Good afternoon. The target in this talk was a protein of the RbsD or FucU transport family, from an unclassified Pseudarthrobacter, and the sequence used may be only one domain of it. Proteins of this family are best known for helping sugars such as ribose and fucose switch between their ring forms. The binder was a minibinder of 86 residues. Everything that follows, shapes and binding effects alike, was computed, and only experiments could confirm it.

Target sequence: MIRGEIKHPGVLAALAGAGHGSKIIITDAHYPVATAIRQGAPVIRLALVAGQPSVPFIAQRIVSNVPIESAELPKVPDEHLPADVHTELQGILGDTPVKWISRDELYERGRSEDIALCIVSGDTRRFGNLILTVGVLRDE

Starting binder: HLSLKTIIKIINILAIAVKKLEKKVKKAGKNKKLESNLEQAQQLLKDARKIVKYAKKSKNPEKYIERLEKRLKAIIQFIIRIIKLL

The predicted pose of the binder on its target:
Amino acid sequence: MIRGEIKHPGVLAALAGAGHGSKIIITDAHYPVATAIRQGAPVIRLALVAGQPSVPFIAQRIVSNVPIESAELPKVPDEHLPADVHTELQGILGDTPVKWISRDELYERGRSEDIALCIVSGDTRRFGNLILTVGVLRDE
Amino acid sequence: HLSLKTIIKIINILAIAVKKLEKKVKKAGKNKKLESNLEQAQQLLKDARKIVKYAKKSKNPEKYIERLEKRLKAIIQFIIRIIKLL
């Protein structure tokens, strides 16, 4: 048993191999993992039931345990209402810089060689896909 | 729960506050944390105004109130963070 909040062996292994500039993508249940994630990236499927675990639940675990320097979130198209999952994620991210990206940019990011880990949530809400860029440890 | 009319008044007040903070953030020079918090507050205001448009057209505007209240709370949190960082 390792001290710390994160217990999942596959997540711990991928995080141990991640360094400055590595990307962690946390997907909703709709994300096309088969075609829009870097081949060879570790893919950890955590969906247990519809809605759970949510993207914000997973994101909080990562942000609390990994130095994160930036985040990317998909824009919501004008014909849709704003996504409540974004409000939740914005609260978790706090001071972390956020870049709003297109759907095409999101898929390009997921295919990037920088992807060190993909975590698939059970979150059935749309537009909740989140990309976190690993930073460096700083003096506190 | 707040009424839609009260929520609209609060959105307008918060928009003025964010506009004043935008000027201060620009004067502070490059600071990624300040710029990010400002951008988040601006995005949340846009989202809130869009939800208000849907609520005004809806037969049941009350179903949008909780979503709006959550965003107002988030905007206030980002405003507080900007003030602390300045």

The site on the target was a mixed surface. Helical residues Asp84, Thr87, Gln90 and Gly91 sat beside strand residues Val98 and Trp100. Two loops framed them: Asp78 to Ala83, which included Pro82, and Gly94 to Pro97, which included Asp95. The site therefore offered acidic side chains, greasy patches and exposed backbone.

The binder met it with its second and third helices. In the starting model, Gln40 hydrogen-bonded to target Gln90, Lys50 reached the backbone of Asp78 and His80, and Arg67 and Arg71 both formed salt bridges with Asp84. This was the first reference, and each swap was judged against the best design so far.

The first design carried p.Gln40Glu. Gln40, on the second helix, hydrogen-bonded to target Gln90 and lay against Gln90 and Val98. The swap was predicted to destabilize the complex strongly, so the reference stayed. The new Glu40 could not be placed with confidence. A likely reason is that a negative charge suited this spot, next to greasy Val98, less well than a neutral amide.

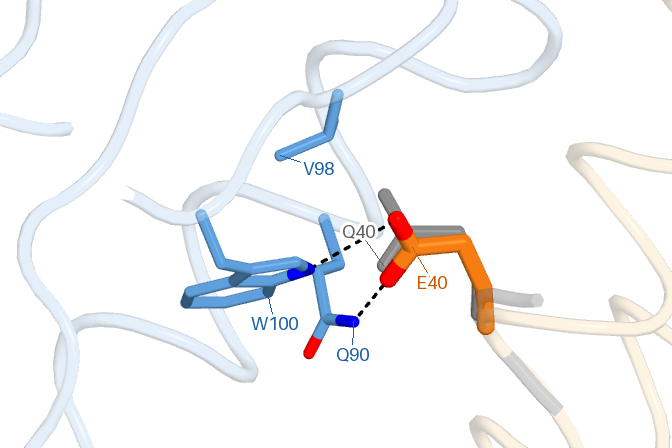
Close-up of p.Gln40Glu, with the old side chain gray, the new one orange, and target residues Gln90, Val98 and Trp100 blue. Throughout, dashed lines are the polar contacts of just the one model drawn; the description keeps to bonds found in a majority of the models.

Next came p.Asn37Asp + p.Arg81Lys. Asn37 had touched target Asp95, and Arg81, on the third helix, had rested on Gly94. Predicted affinity was much lower, and the reference was kept. Neither new side chain settled into a trustworthy position. Asp37 would have put a second negative charge near Asp95, which may have hurt, but the pair cannot be separated.

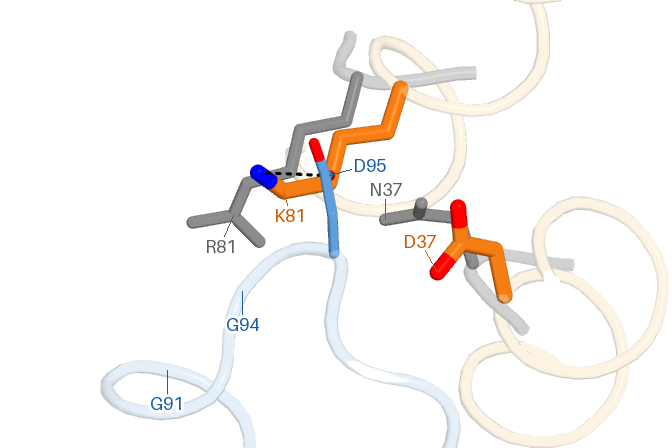
Close-up of p.Asn37Asp + p.Arg81Lys near target residues Gly91, Gly94 and Asp95.

The next design had p.Asp47Val. Asp47, on the second helix, lay against target Pro82. The design was a poorer predicted binder, and the reference did not change. Val47 still lay against Pro82, and the binder's Gln43 even gained a hydrogen bond to Gln90, so the contacts do not explain the loss.

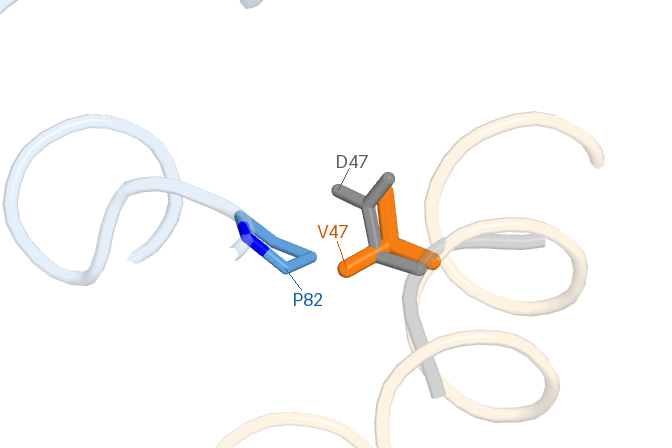
Close-up of p.Asp47Val beside target residue Pro82.

Then p.Leu44Pro was modelled. Leu44 sat mid-helix, with its greasy side chain against target Gln90. This swap was expected to hurt badly, and it was not carried forward. No reliable position was found for Pro44. Proline lacks the backbone hydrogen that helices use, so it probably disturbed the second helix itself.

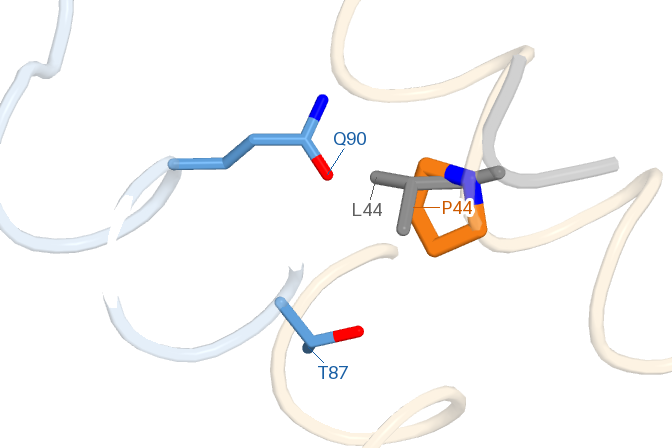
Close-up of p.Leu44Pro near target residues Thr87 and Gln90.

With p.Ala74Leu, the talk moves to the third helix. Ala74 was small and only grazed target Thr87. Here the complex was predicted to be more stable, and the design became the new reference. Leu74 now rested firmly against Thr87, and its larger greasy surface probably covered more of the target.

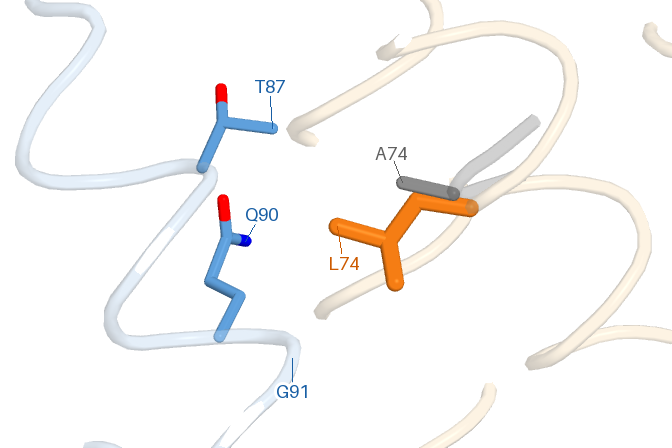
Close-up of p.Ala74Leu near target residues Thr87, Gln90 and Gly91.

On that background came p.Arg67Lys + p.Phe78Thr. Arg67 bonded to the backbone of Pro82 and formed a salt bridge with Asp84, while Phe78 only brushed Gln90 and Gly94. Predicted affinity was lower, and the reference held. Lys67 kept the salt bridge but lost the bond to the Pro82 backbone, and Thr78 had no lasting contact. Either loss might have contributed, and the pair does not say which.

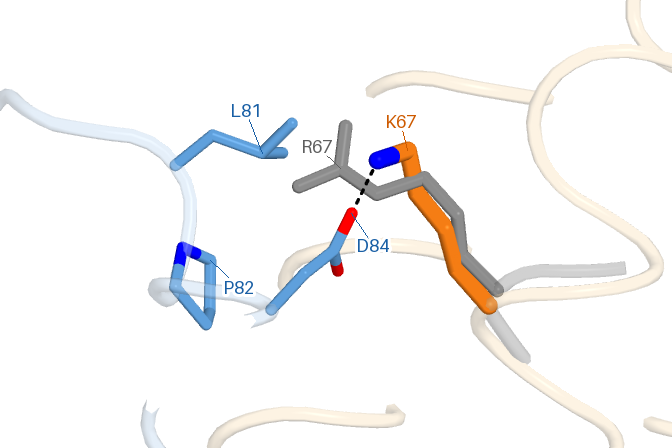
Close-up of p.Arg67Lys near target residues Leu81, Pro82 and Asp84.

The next design paired p.Lys32Glu + p.Leu85Arg, one swap on each helix. Neither Lys32 nor Leu85 had a lasting contact with the target. Together they made a better predicted binder, and both were carried forward into a new reference. Glu32 lay against Pro97, and Arg85 formed a salt bridge with Asp95, as did the neighbouring Lys33. Opposite charges meeting at Asp95 are a plausible reason, though the two swaps were never tested apart.

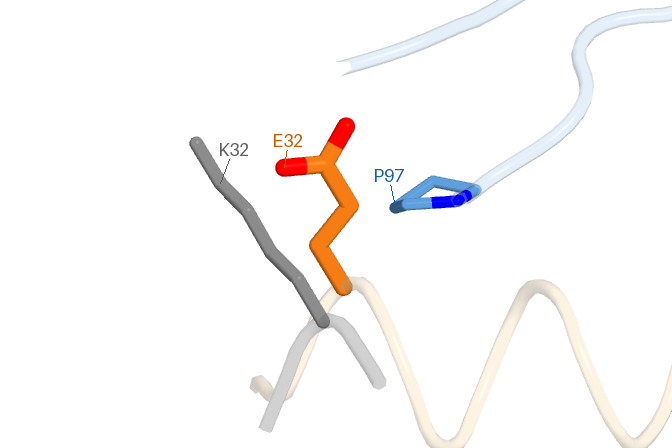
Close-up of p.Lys32Glu beside target residue Pro97.

Position 40 came up again with p.Gln40Leu. Gln40 still held its hydrogen bond to Gln90 and its contact with Val98. The swap was predicted to destabilize the complex strongly, and the reference stayed in place. Leu40 touched both Gln90 and Val98, but a greasy side chain cannot hydrogen-bond, which probably left the polar Gln90 without its partner. Lys33 also lost its contacts with Asp95 and Pro97.

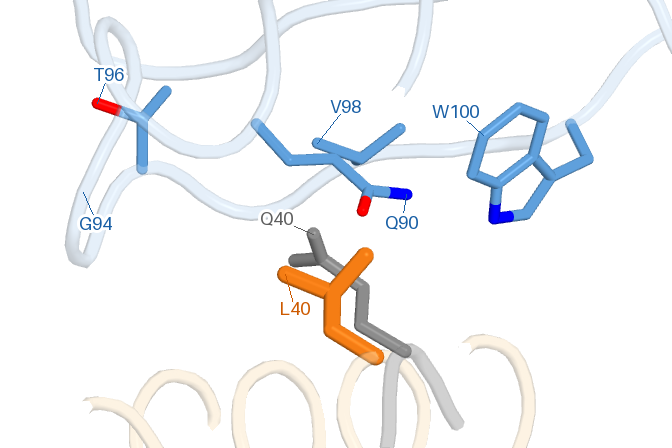
Close-up of p.Gln40Leu near target residues Gln90, Gly94, Thr96, Val98 and Trp100.

Next door was p.Glu39Arg. Glu39 had rested against target Trp100. Predicted affinity was essentially unchanged, so the reference was kept. Arg39 did little more than graze Val98. Even a reversed charge was tolerated here, perhaps because the position contributed little.

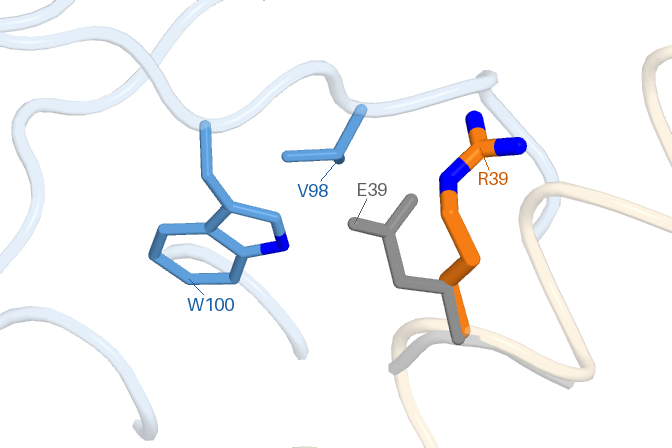
Close-up of p.Glu39Arg near target residues Val98 and Trp100.

The design after that combined p.Glu32Arg + p.Ser36Arg. Glu32 touched Pro97, and Ser36 touched Pro97 while its side chain bonded to the backbone of Val98. The pair was expected to hurt a great deal, and neither swap was kept. Arg36 bonded to the backbone of Asp95 instead, Arg32 found no lasting contact, and the Gln40 bond to Gln90 and the Lys33 salt bridge disappeared. Two bulky positive side chains close to Lys33 may have crowded and repelled it.

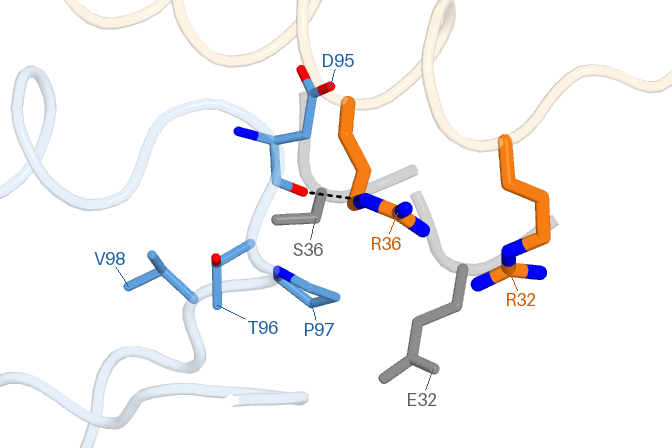
Close-up of p.Glu32Arg + p.Ser36Arg near target residues Asp95, Thr96, Pro97 and Val98.

Then came p.Glu39Pro + p.Arg71Trp. Glu39 rested on Trp100, while Arg71, on the third helix, bonded to the backbone of Ala83, formed a salt bridge with Asp84 and touched Thr87. This design was a far poorer predicted binder, and the reference was unchanged. Trp71 covered Pro82, Ala83, Asp84 and Thr87, but it carries no charge to pair with Asp84. Pro39, in mid-helix, may have done harm too, so the blame cannot be assigned.

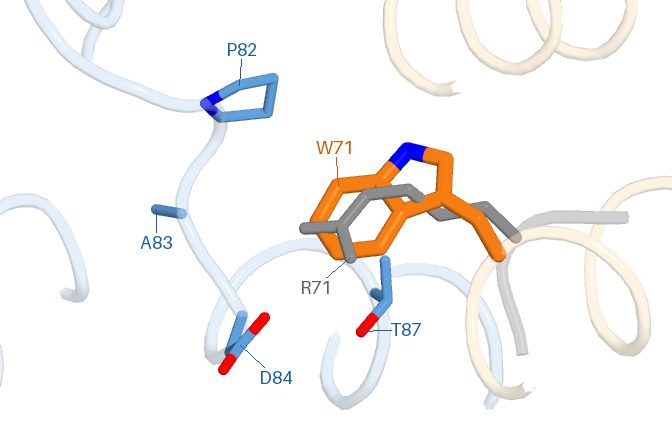
Close-up of p.Arg71Trp near target residues Pro82, Ala83, Asp84 and Thr87.

The improved position 74 was revisited with p.Leu74Tyr. Leu74 lay against Thr87 and Gln90. The swap was predicted to destabilize the complex, and Leu74 remained in the reference. Tyr74 touched Thr87 and Gly91 rather than Gln90, and Lys33 lost its contacts with Asp95 and Pro97. The bulkier ring probably fitted this surface less well.

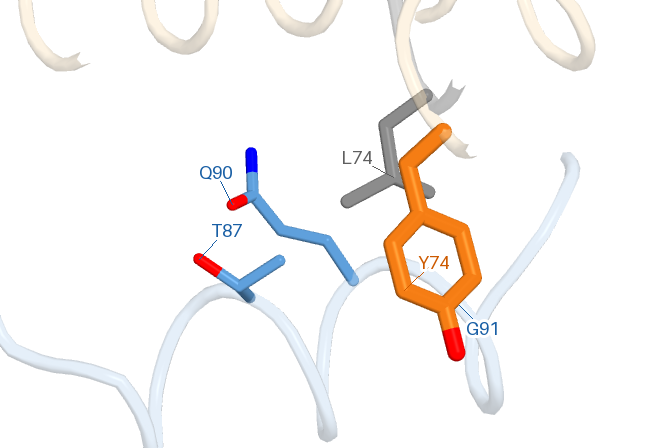
Close-up of p.Leu74Tyr near target residues Thr87, Gln90 and Gly91.

A closer relative, p.Leu74Met, replaced the same contacts with Thr87 and Gln90. Predicted affinity was again lower, and the reference stood. Met74 touched Gly91 only. Methionine is greasy and similar in size to leucine, so the lost contacts are a better clue than polarity or bulk.

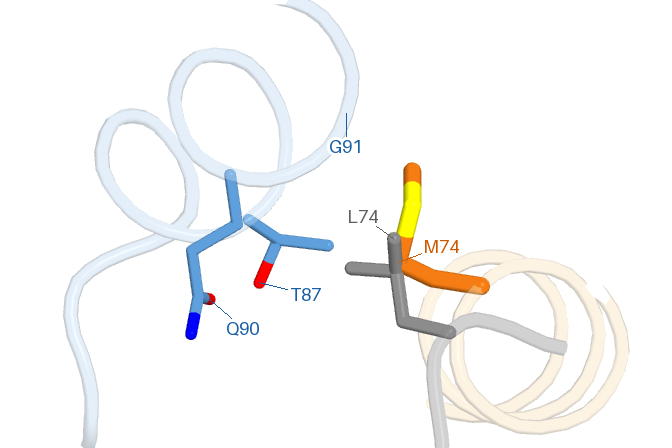
Close-up of p.Leu74Met near target residues Thr87, Gln90 and Gly91.

Position 71 was then changed alone, with p.Arg71Glu. Arg71 held the Ala83 backbone, the Asp84 salt bridge and a contact with Thr87. The design was a poorer predicted binder and was not carried forward. Glu71 hydrogen-bonded to Thr87, but the salt bridges that Arg67 and Arg71 had made with Asp84 were both gone. A negative charge facing acidic Asp84 is the likely problem.

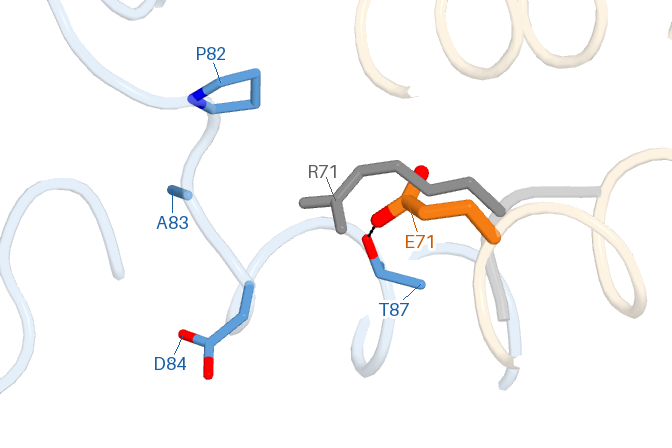
Close-up of p.Arg71Glu near target residues Pro82, Ala83, Asp84 and Thr87.

The following design joined p.Asn37Gln + p.Arg67Glu. Asn37 hydrogen-bonded to Asp95, and Arg67 held the Pro82 backbone and a salt bridge with Asp84. The predicted binding was about the same, so the reference was retained. Gln37 barely met Asp95, and Glu67 sat close to Asp84 with a like charge, although it gained a hydrogen bond to Thr87. On charge alone a loss would be expected, and the contacts do not explain why none appeared.

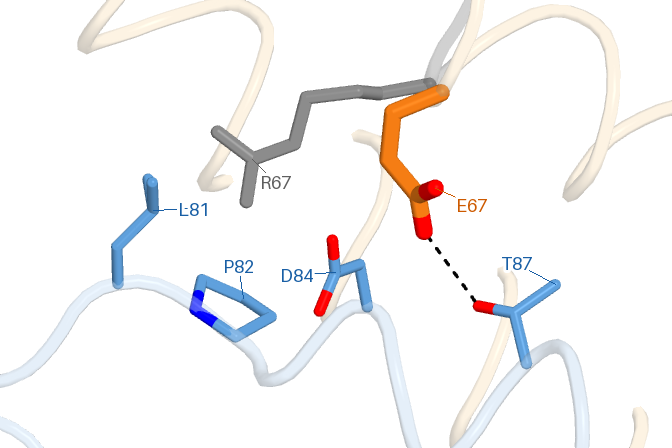
Close-up of p.Arg67Glu near target residues Leu81, Pro82, Asp84 and Thr87.

At position 44, p.Leu44Phe was modelled. Leu44 rested against Gln90. The swap was expected to hurt, and leucine stayed in the reference. Phe44 reached both Thr87 and Gln90, and Gln40 turned from Gln90 towards Val98 and Trp100. The larger aromatic ring may have displaced that Gln40 bond.

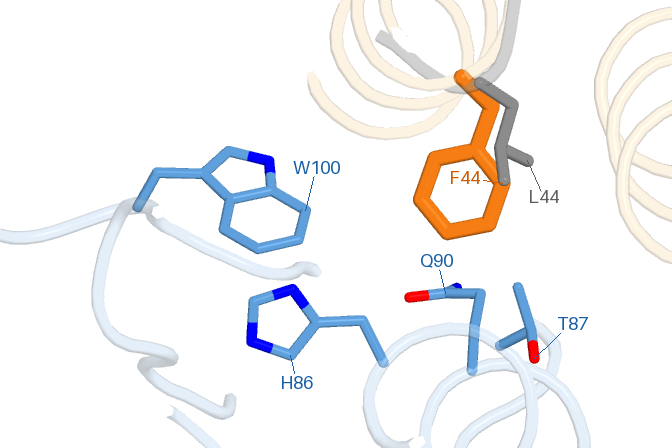
Close-up of p.Leu44Phe near target residues His86, Thr87, Gln90 and Trp100.

A subtler swap was p.Ile51Leu, on the second helix, where Ile51 lay against Pro82. This one was predicted to stabilize the complex, and it joined the reference. Leu51 touched the same Pro82. The two side chains match in size and greasiness, and the contacts do not account for the gain.

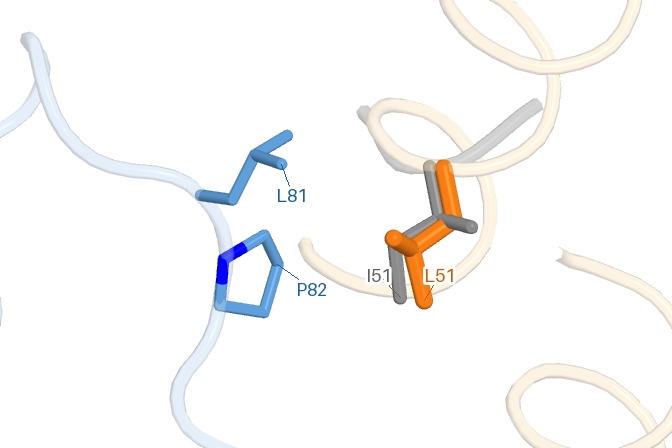
Close-up of p.Ile51Leu near target residues Leu81 and Pro82.

On this newest reference, p.Leu74Asn replaced the leucine that rested on Thr87 and Gln90. The design was a poorer predicted binder, and the reference stayed. Asn74 bonded to the backbone of Thr87, but that did not make up for the change. The lost greasy surface is a probable reason.

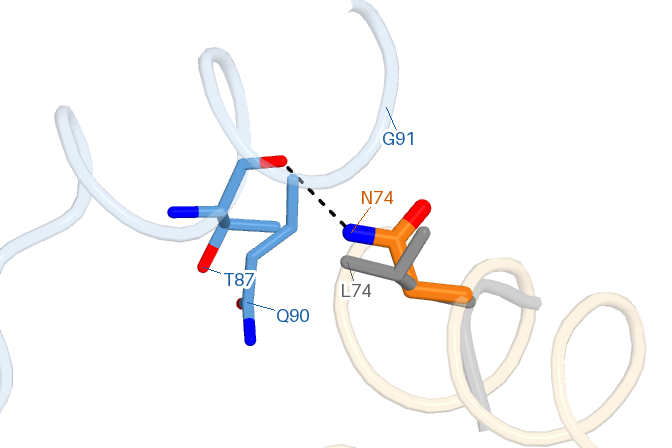
Close-up of p.Leu74Asn near target residues Thr87, Gln90 and Gly91.

Then p.Arg71His + p.Leu74Ser changed two neighbours on the third helix. Arg71 held Ala83, Asp84 and Thr87, and Leu74 covered Thr87 and Gln90. Predicted affinity was much lower, and neither swap was kept. His71 and Ser74 each barely met Thr87. The pair gave up both a salt bridge and a greasy contact, which fits the result without dividing the blame.

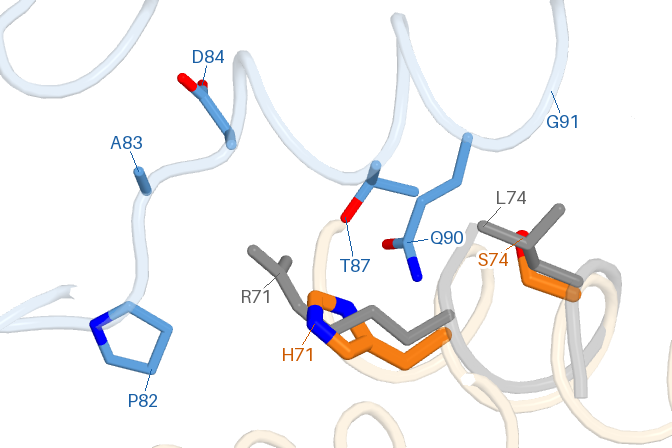
Close-up of p.Arg71His + p.Leu74Ser near target residues Pro82, Ala83, Asp84, Thr87, Gln90 and Gly91.

That was the last design, and the reference at that point was the best overall. It carried p.Lys32Glu + p.Ile51Leu + p.Ala74Leu + p.Leu85Arg, and its predicted affinity was far higher than that of the starting binder.

Final binder: HLSLKTIIKIINILAIAVKKLEKKVKKAGKNEKLESNLEQAQQLLKDARKLVKYAKKSKNPEKYIERLEKRLKLIIQFIIRIIKRL

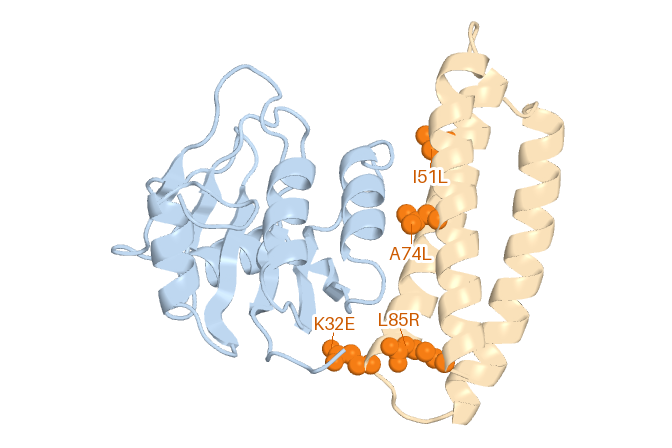
The whole final complex, with the target pale blue, the binder pale orange, and the side chains that differ from the start shown as orange spheres.

So what did this target want from a binder? The predictions favored glutamine at position 40, where an amide could bond to Gln90 beside Val98; both a charged and a greasy replacement were costly. They favored leucine at position 74, against Thr87 and Gln90. Alanine, tyrosine, methionine and asparagine each did worse there, so greasiness alone was not enough.

Near Asp84, they favored arginine at position 71, and glutamate there, tested alone, was harmful. Position 67 was less clear: its arginine made a similar salt bridge, yet glutamate was tolerated when Asn37 changed too. Around Asp95 and Pro97, glutamate at 32 and arginine at 85 helped as a pair, while arginines at 32 and 36 together hurt.

Along the second helix, leucine was preferred at 44 and 51, and aspartate at 47 over valine. Position 39 accepted a change of charge. The things to avoid were proline at 44, extra bulk at 44 or 74, and negative charge at 71. An aspartate at 37, facing Asp95, is also suspect, though it was only tried together with a change at 81.